User: The target is an OTUD6B-like deubiquitinase from jawed vertebrates: MEGSEDEETEAGGPLQQLVKRQRREKRELQAKIQGMKNAVPKNDKKRRKQLAEEVAKLEAELEQKHKEELKQLKEAMPEQNKVYSLTSA
The starting antibody Fv is: VH: EVQLVESGGGLVKPGGSLRLSCAASGFTIRNDLMHWVRQAPGKGLEWVSSILVRLGFTYYADSVKGRFTISRDNSGNSLFLQMNSLRVEDTAVYYCARDYLIYPPGGSGENPFNWGQGTLVTVSS VL: QSVLTQTPSASGTPGQRVTISCSGSRSNIGNDLVYWFQQFPGAAPQLLIYRATSRASGVPARFSGSKSDTSASLAISGLRSEDEAHYYCAAWDSSRGAEVFGGGTKVTVL

In silico complex, binder last:
């Protein structure tokens, strides 16, 4: 959608930069997946099932990586009240 | 440290066969795309073949389809290119390359695309 | 012949800015999976830029990448004699299921 309507478009905040990169990584993985799907014949049900299982695994791995990245960013900003954490949302 | 070392190149007559190997070290090949890319003398880089390592799904340039086969060993740390029915236009330095599907966690210093040093294949009578 | 189109050569004097273009399509460059590689004579290619705009580890800040939906650019600011090399763009093509390459650009430092 229009990112400027539901979120500021500043380039500087660490959280905003991480979220922007994470969105790009999701889009990039989907582009790789699309190419992989296009290379499997439609009538090859075994390969299509194997690919679907691999896709789910790749998506889960990326989600886990993204969760860990957000956790590490949070840990770099201890419990004390930090400015960027108060201004998000 | 990530390293890729190609071997198996040499001189072969048209119609002949060669098998190239690429040994990986400093990582285990897991959820990567691995590529063979070639470069004819004085020419640019040309994609040859890829393998989606976890599934063993393979992809080929039209120019080599039916003649070349990419594969890997069961350990996942070696990549191969079997080249049959070789032609003079297959003469090139052949590189293996690693291309991450999911980039490593940030700050690791790892580059998401790594090249081997290449092995020369000369097809000549 | 290459799927991505690069100008074959570019030149500049030391200190100048040189820009290399790479034209493709939405199915390849449009996916943001764009690499730039530097290749010196007799050597293997080396990664400069990934994701169209991100510098690889160890790459000086004078190298920068940018893109639109169908083209990518590599800029070398503050050109140095050591930048004389061939430069290749590459991208994953989601319609082909293949990595596609440009024909290369020879950068000459005058």
Where do they meet?

Reply: At a mostly helical site spanning roughly target R24 to K65, where charged residues surround hydrophobic L29, M36 and L58. Numbering is sequential along each chain. All structures and outcomes here are computed, not measured.

User: Does heavy-chain L52F with light-chain S95P reduce affinity?

Reply: No, predicted affinity holds steady, so the starting design remains the incumbent. In CDR-H2, F52 keeps target M36 and adds E54, while position 95 still only grazes target N38.

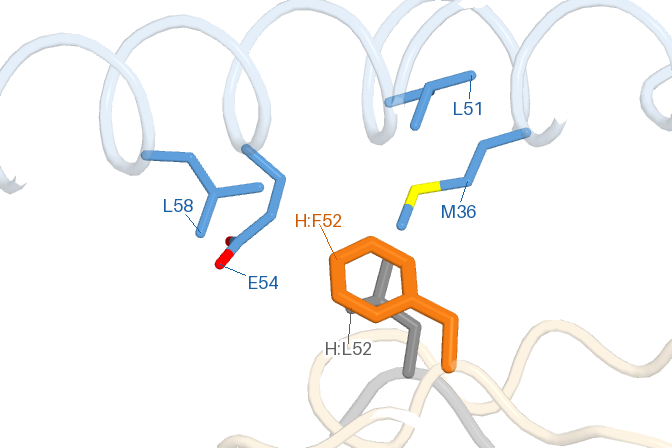
Heavy-chain L52F near target M36 and E54, with old side chains gray, new ones orange and target residues blue. Only one of the repeated predictions is pictured each time, with dashes for its possible hydrogen bonds; the description keeps to bonds found in a majority of the models.

User: Is heavy-chain F57V/L101R an upgrade or a downgrade?

Reply: A large predicted downgrade, with no reliable pose. F57 packs against target V40 and R47, and L101 against K32, M36 and L58. Shrinking one and charging the other plausibly disrupts both patches.

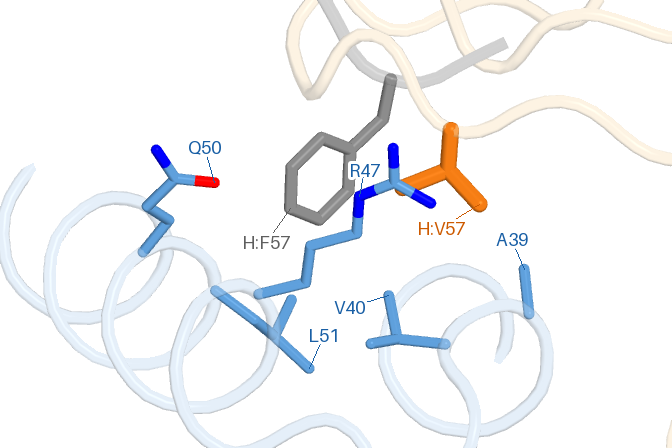
Heavy-chain F57V near target V40 and R47.

User: Is heavy-chain Y103F with light-chain D32V tighter or looser?

Reply: Neither, as modelled. F103 keeps the backbone hydrogen bond to target K65. V32 gives up a salt bridge to target R27, which therefore looks dispensable.

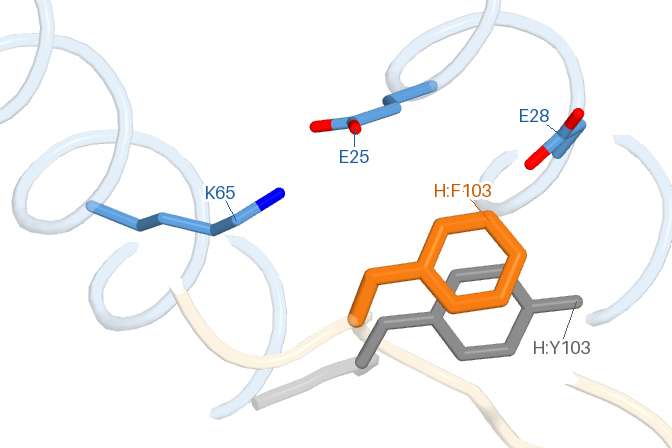
Heavy-chain Y103F near target E25, E28 and K65.

User: Does heavy-chain V53T/I102L hold the target more firmly?

Reply: Yes, it is predicted to, and it becomes the incumbent. Position 53 makes no steady contact either way. In CDR-H3, L102 keeps target L58 and E61 and trades L62 for L29. Leucine may fit these hydrophobic neighbours better, though neither substitution is isolated.

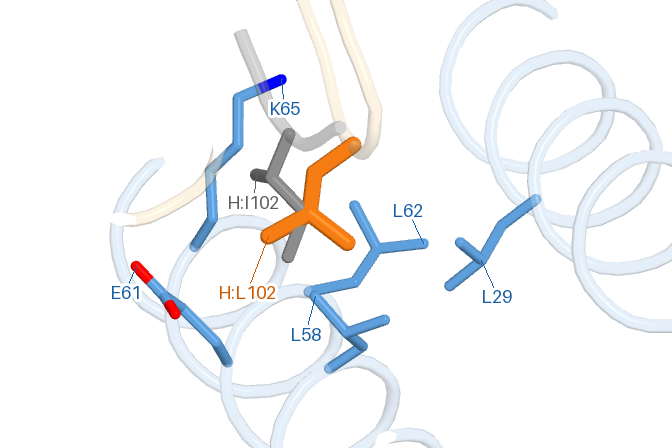
Heavy-chain I102L near target L29, L58 and L62.

User: What does heavy-chain Y103F with light-chain R55Y do to affinity?

Reply: It lowers predicted affinity. Y103 now packs against target L62 and K65, whereas F103 keeps only a backbone bond to K65. Heavy-chain L102 also loses target E61. Position 55 has no steady contact, but could contribute indirectly.

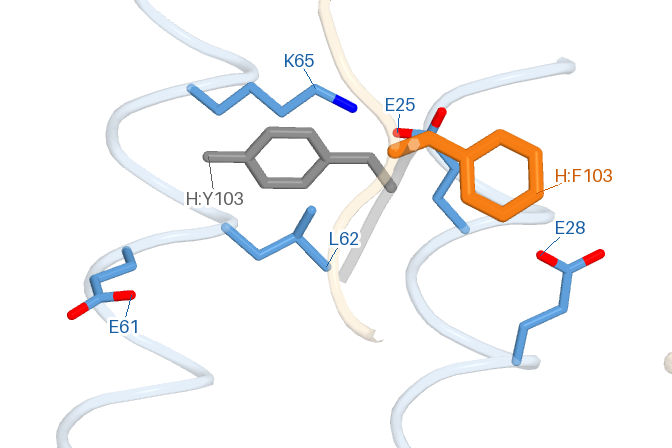
Heavy-chain Y103F near target L62 and K65.

User: Does light-chain S94A/G97D weaken binding?

Reply: Yes, greatly, in the prediction, and the pose shifts. In CDR-L3, position 94 loses backbone bonds to target G35 and N38. G97 only brushes target G35, M36 and A39, while D97 meets P41. A side chain may not fit there.

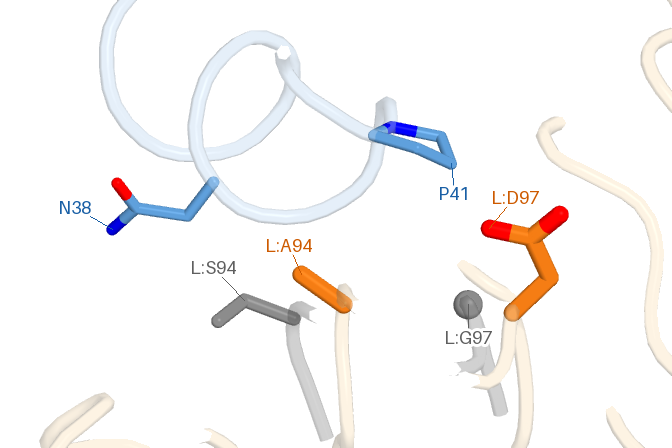
Light-chain S94A/G97D near target N38 and P41, designs superposed.

User: Is heavy-chain Y103D with light-chain N31V an upgrade?

Reply: A predicted downgrade. D103 loses packing against target L62 and K65 and approaches E25 and E28, where like charges probably repel. V31 keeps the contact with target A31.

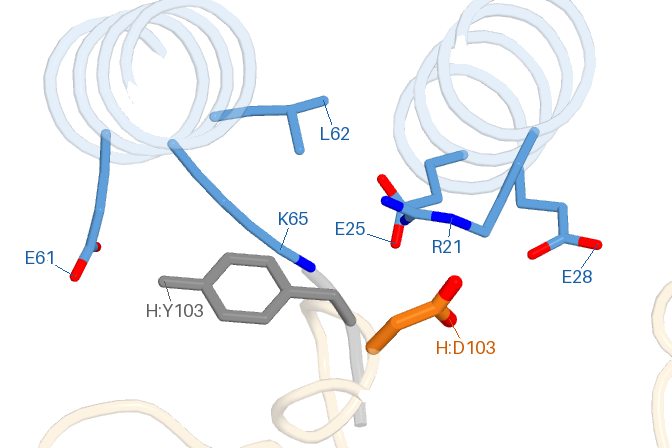
Heavy-chain Y103D near target E25, E28 and K65.

User: Is heavy-chain T58S/Y103G tighter or looser?

Reply: Computed affinity matches the incumbent's, so neither substitution is kept. Position 58 loses its backbone bond to target R47, and position 103 its ring packing. New contacts may compensate: heavy-chain L55 with target Q50 and L51, and heavy-chain L102 with target K65.

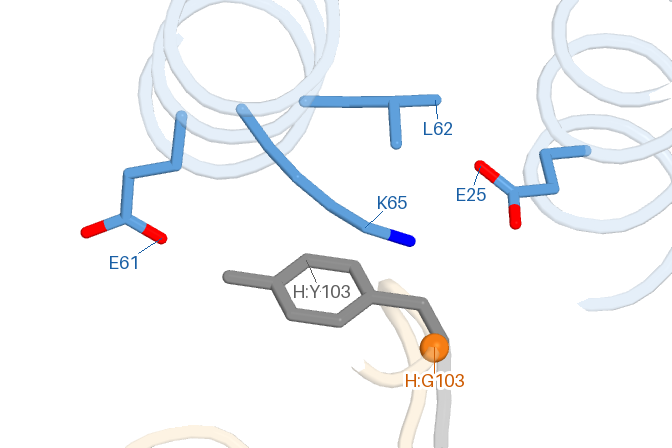
Heavy-chain Y103G near target L62 and K65.

User: Does light-chain S54V/G97R grip more firmly?

Reply: No, less firmly, as modelled. Position 54 makes no steady contact. R97 meets target P41 in a shifted pose, as aspartate did, suggesting that bulk matters here more than charge.

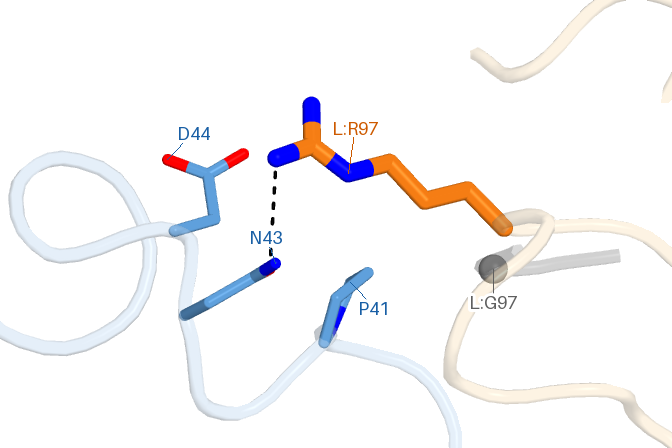
Light-chain G97R near target P41, designs superposed.

User: How does heavy-chain Y103G with light-chain S54K affect affinity?

Reply: It raises predicted affinity and becomes the incumbent. G103 gives up packing against target L62 and K65, and K54 has no steady contact, but heavy-chain G56 and F57 gain backbone bonds to target E54. The gain may be indirect, and since Y103G was neutral alongside T58S, it cannot take sole credit.

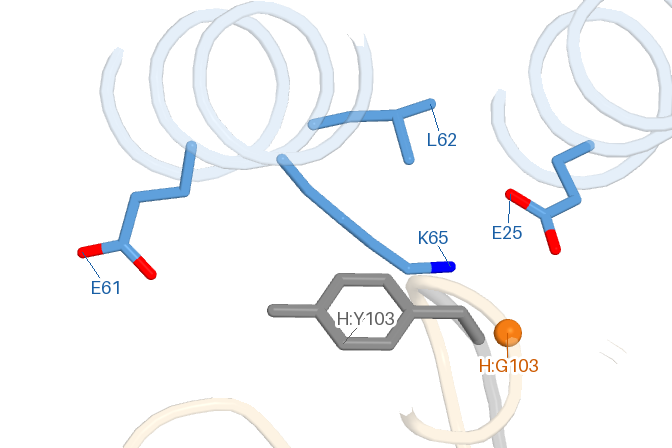
Heavy-chain Y103G near target E25, L62 and K65.

User: Does heavy-chain N31D/G103Y reduce affinity?

Reply: Yes, predicted affinity falls. The restored tyrosine hydrogen-bonds to target E61 and packs against K65. However, position 31 in CDR-H1 loses E61, perhaps through charge repulsion, and heavy-chain L52 and R54 lose packing against target E54 and K57, respectively.

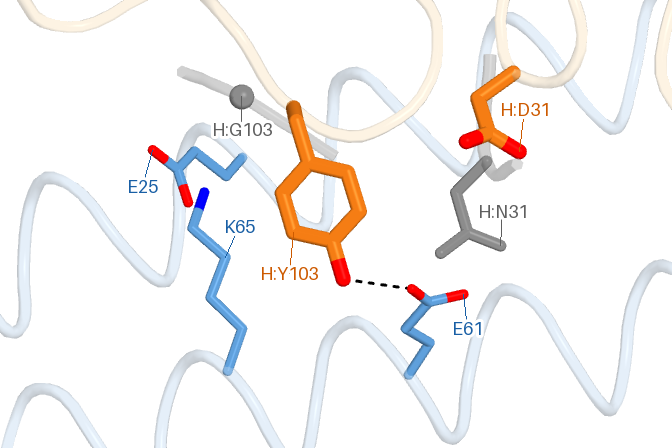
Heavy-chain N31D/G103Y near target E61 and K65.

User: Is heavy-chain R54N/F57Y an upgrade or a downgrade?

Reply: A sideways move in the prediction, so it is not kept. N54 loses a salt bridge to target E61 but also a like-charge approach to K57. Y57 keeps most ring contacts and hydrogen-bonds to target R47, while heavy-chain Y59 loses target M36 and A39. These changes may cancel.

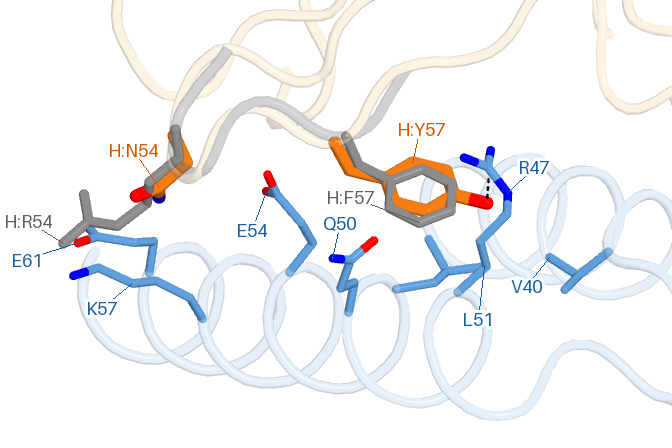
Heavy-chain R54N/F57Y near target R47, K57 and E61.

User: Is heavy-chain G107P/P112A tighter or looser?

Reply: Tighter, as modelled, making it the incumbent. G107 only grazes target R21, and neither new residue makes steady contact. Heavy-chain Y100 gains packing and a hydrogen bond with target E28, while heavy-chain L102 loses target L29. Relocating the rigid proline may reshape CDR-H3.

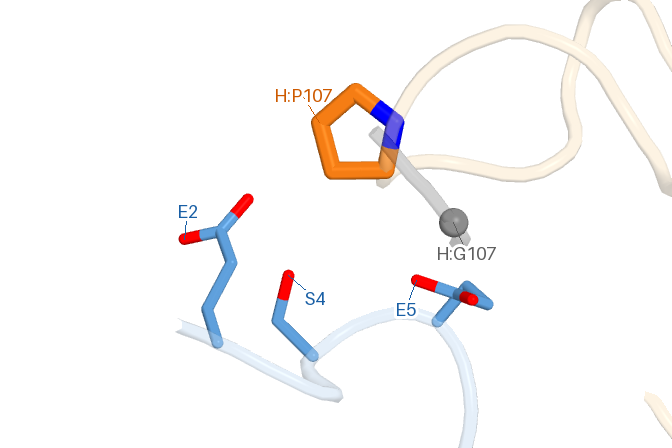
Heavy-chain G107P with target E2, S4 and E5, designs superposed.

User: Does heavy-chain F57E with light-chain G97Y bind more firmly?

Reply: No, it is predicted to be far weaker, with no dependable pose. Glutamate replaces a ring lying against target V40, R47, Q50, L51 and E54, and might repel E54. Tyrosine adds bulk at position 97. Either could be responsible.

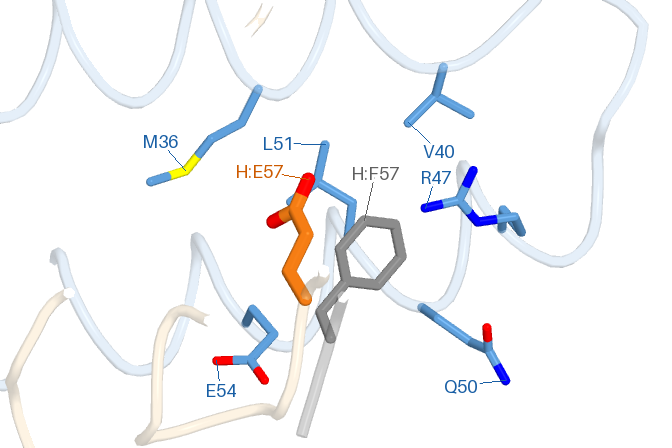
Heavy-chain F57E near target V40, R47 and E54, designs superposed.

User: What does heavy-chain Y100F with light-chain G97N do to affinity?

Reply: It sharply reduces predicted affinity, and the pose changes. F100 lacks the hydroxyl and loses target E28, though it packs against K32. N97 meets target P41, echoing the earlier shifts, so the hydroxyl's own value is uncertain.

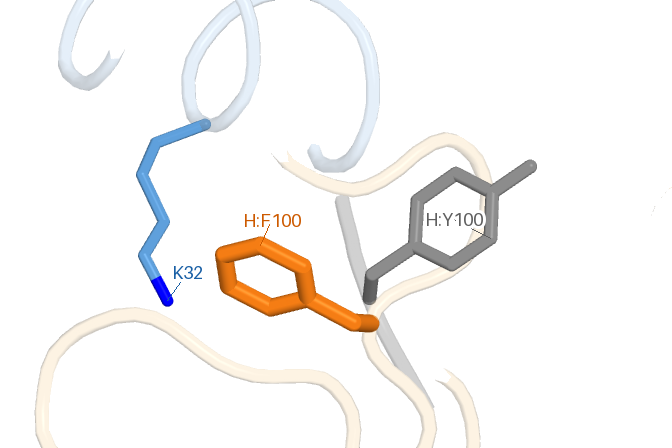
Heavy-chain Y100F near target K32, designs superposed.

User: Does heavy-chain L52N/L55Y weaken binding?

Reply: Yes, severely, in the prediction, and no pose is trustworthy. L52 packs against target M36 and E54, and L55 against E53 and E54. Polar asparagine may suit the methionine poorly, and tyrosine may crowd the helix.

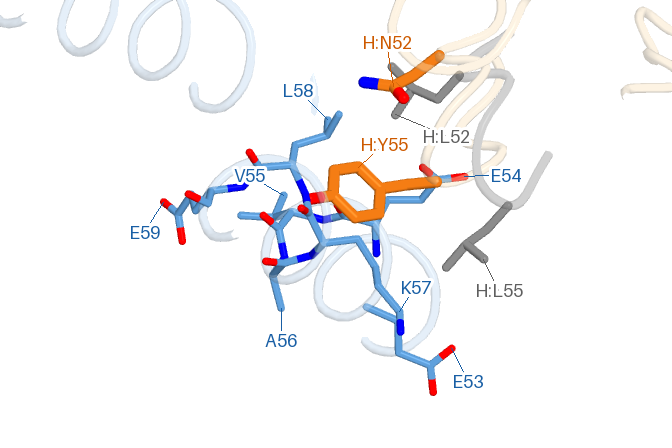
Heavy-chain L52N/L55Y near target E53, E54 and L58, designs superposed.

User: Which candidate is best overall?

Reply: The one carrying heavy-chain V53T/I102L/Y103G/G107P/P112A and light-chain S54K. It is predicted to bind far better than the starting design, with a confidently modelled interface: VH: EVQLVESGGGLVKPGGSLRLSCAASGFTIRNDLMHWVRQAPGKGLEWVSSILTRLGFTYYADSVKGRFTISRDNSGNSLFLQMNSLRVEDTAVYYCARDYLLGPPGPSGENAFNWGQGTLVTVSS VL: QSVLTQTPSASGTPGQRVTISCSGSRSNIGNDLVYWFQQFPGAAPQLLIYRATKRASGVPARFSGSKSDTSASLAISGLRSEDEAHYYCAAWDSSRGAEVFGGGTKVTVL

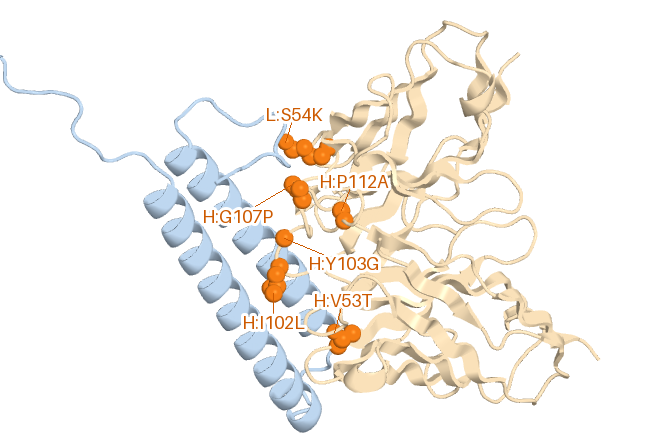
The final complex, target pale blue and binder pale orange, with changed side chains as orange spheres.

User: What does this target want from a binder?

Reply: The predictions favor hydrophobic packing along the helical site: heavy-chain L101 and L102 around target L29, L58 and L62, leucine or phenylalanine at heavy-chain 52 against M36, and an aromatic ring at heavy-chain 57 against R47 and L51. Light-chain W92 covers target K32, G35 and M36.

Polar contacts complete the modelled interface. Heavy-chain D99 pairs with target K32, heavy-chain Y100 and light-chain R51 engage E28, heavy-chain 55 to 57 make backbone bonds to E54, and light-chain S94 does so to G35 and N38.

The predictions also favor glycine at light-chain 97, and the best design has glycine at heavy-chain 103. They argue against acidic residues facing target glutamates, and against shrinking or charging the hydrophobic anchors. Because every candidate pairs substitutions, these preferences remain inferences.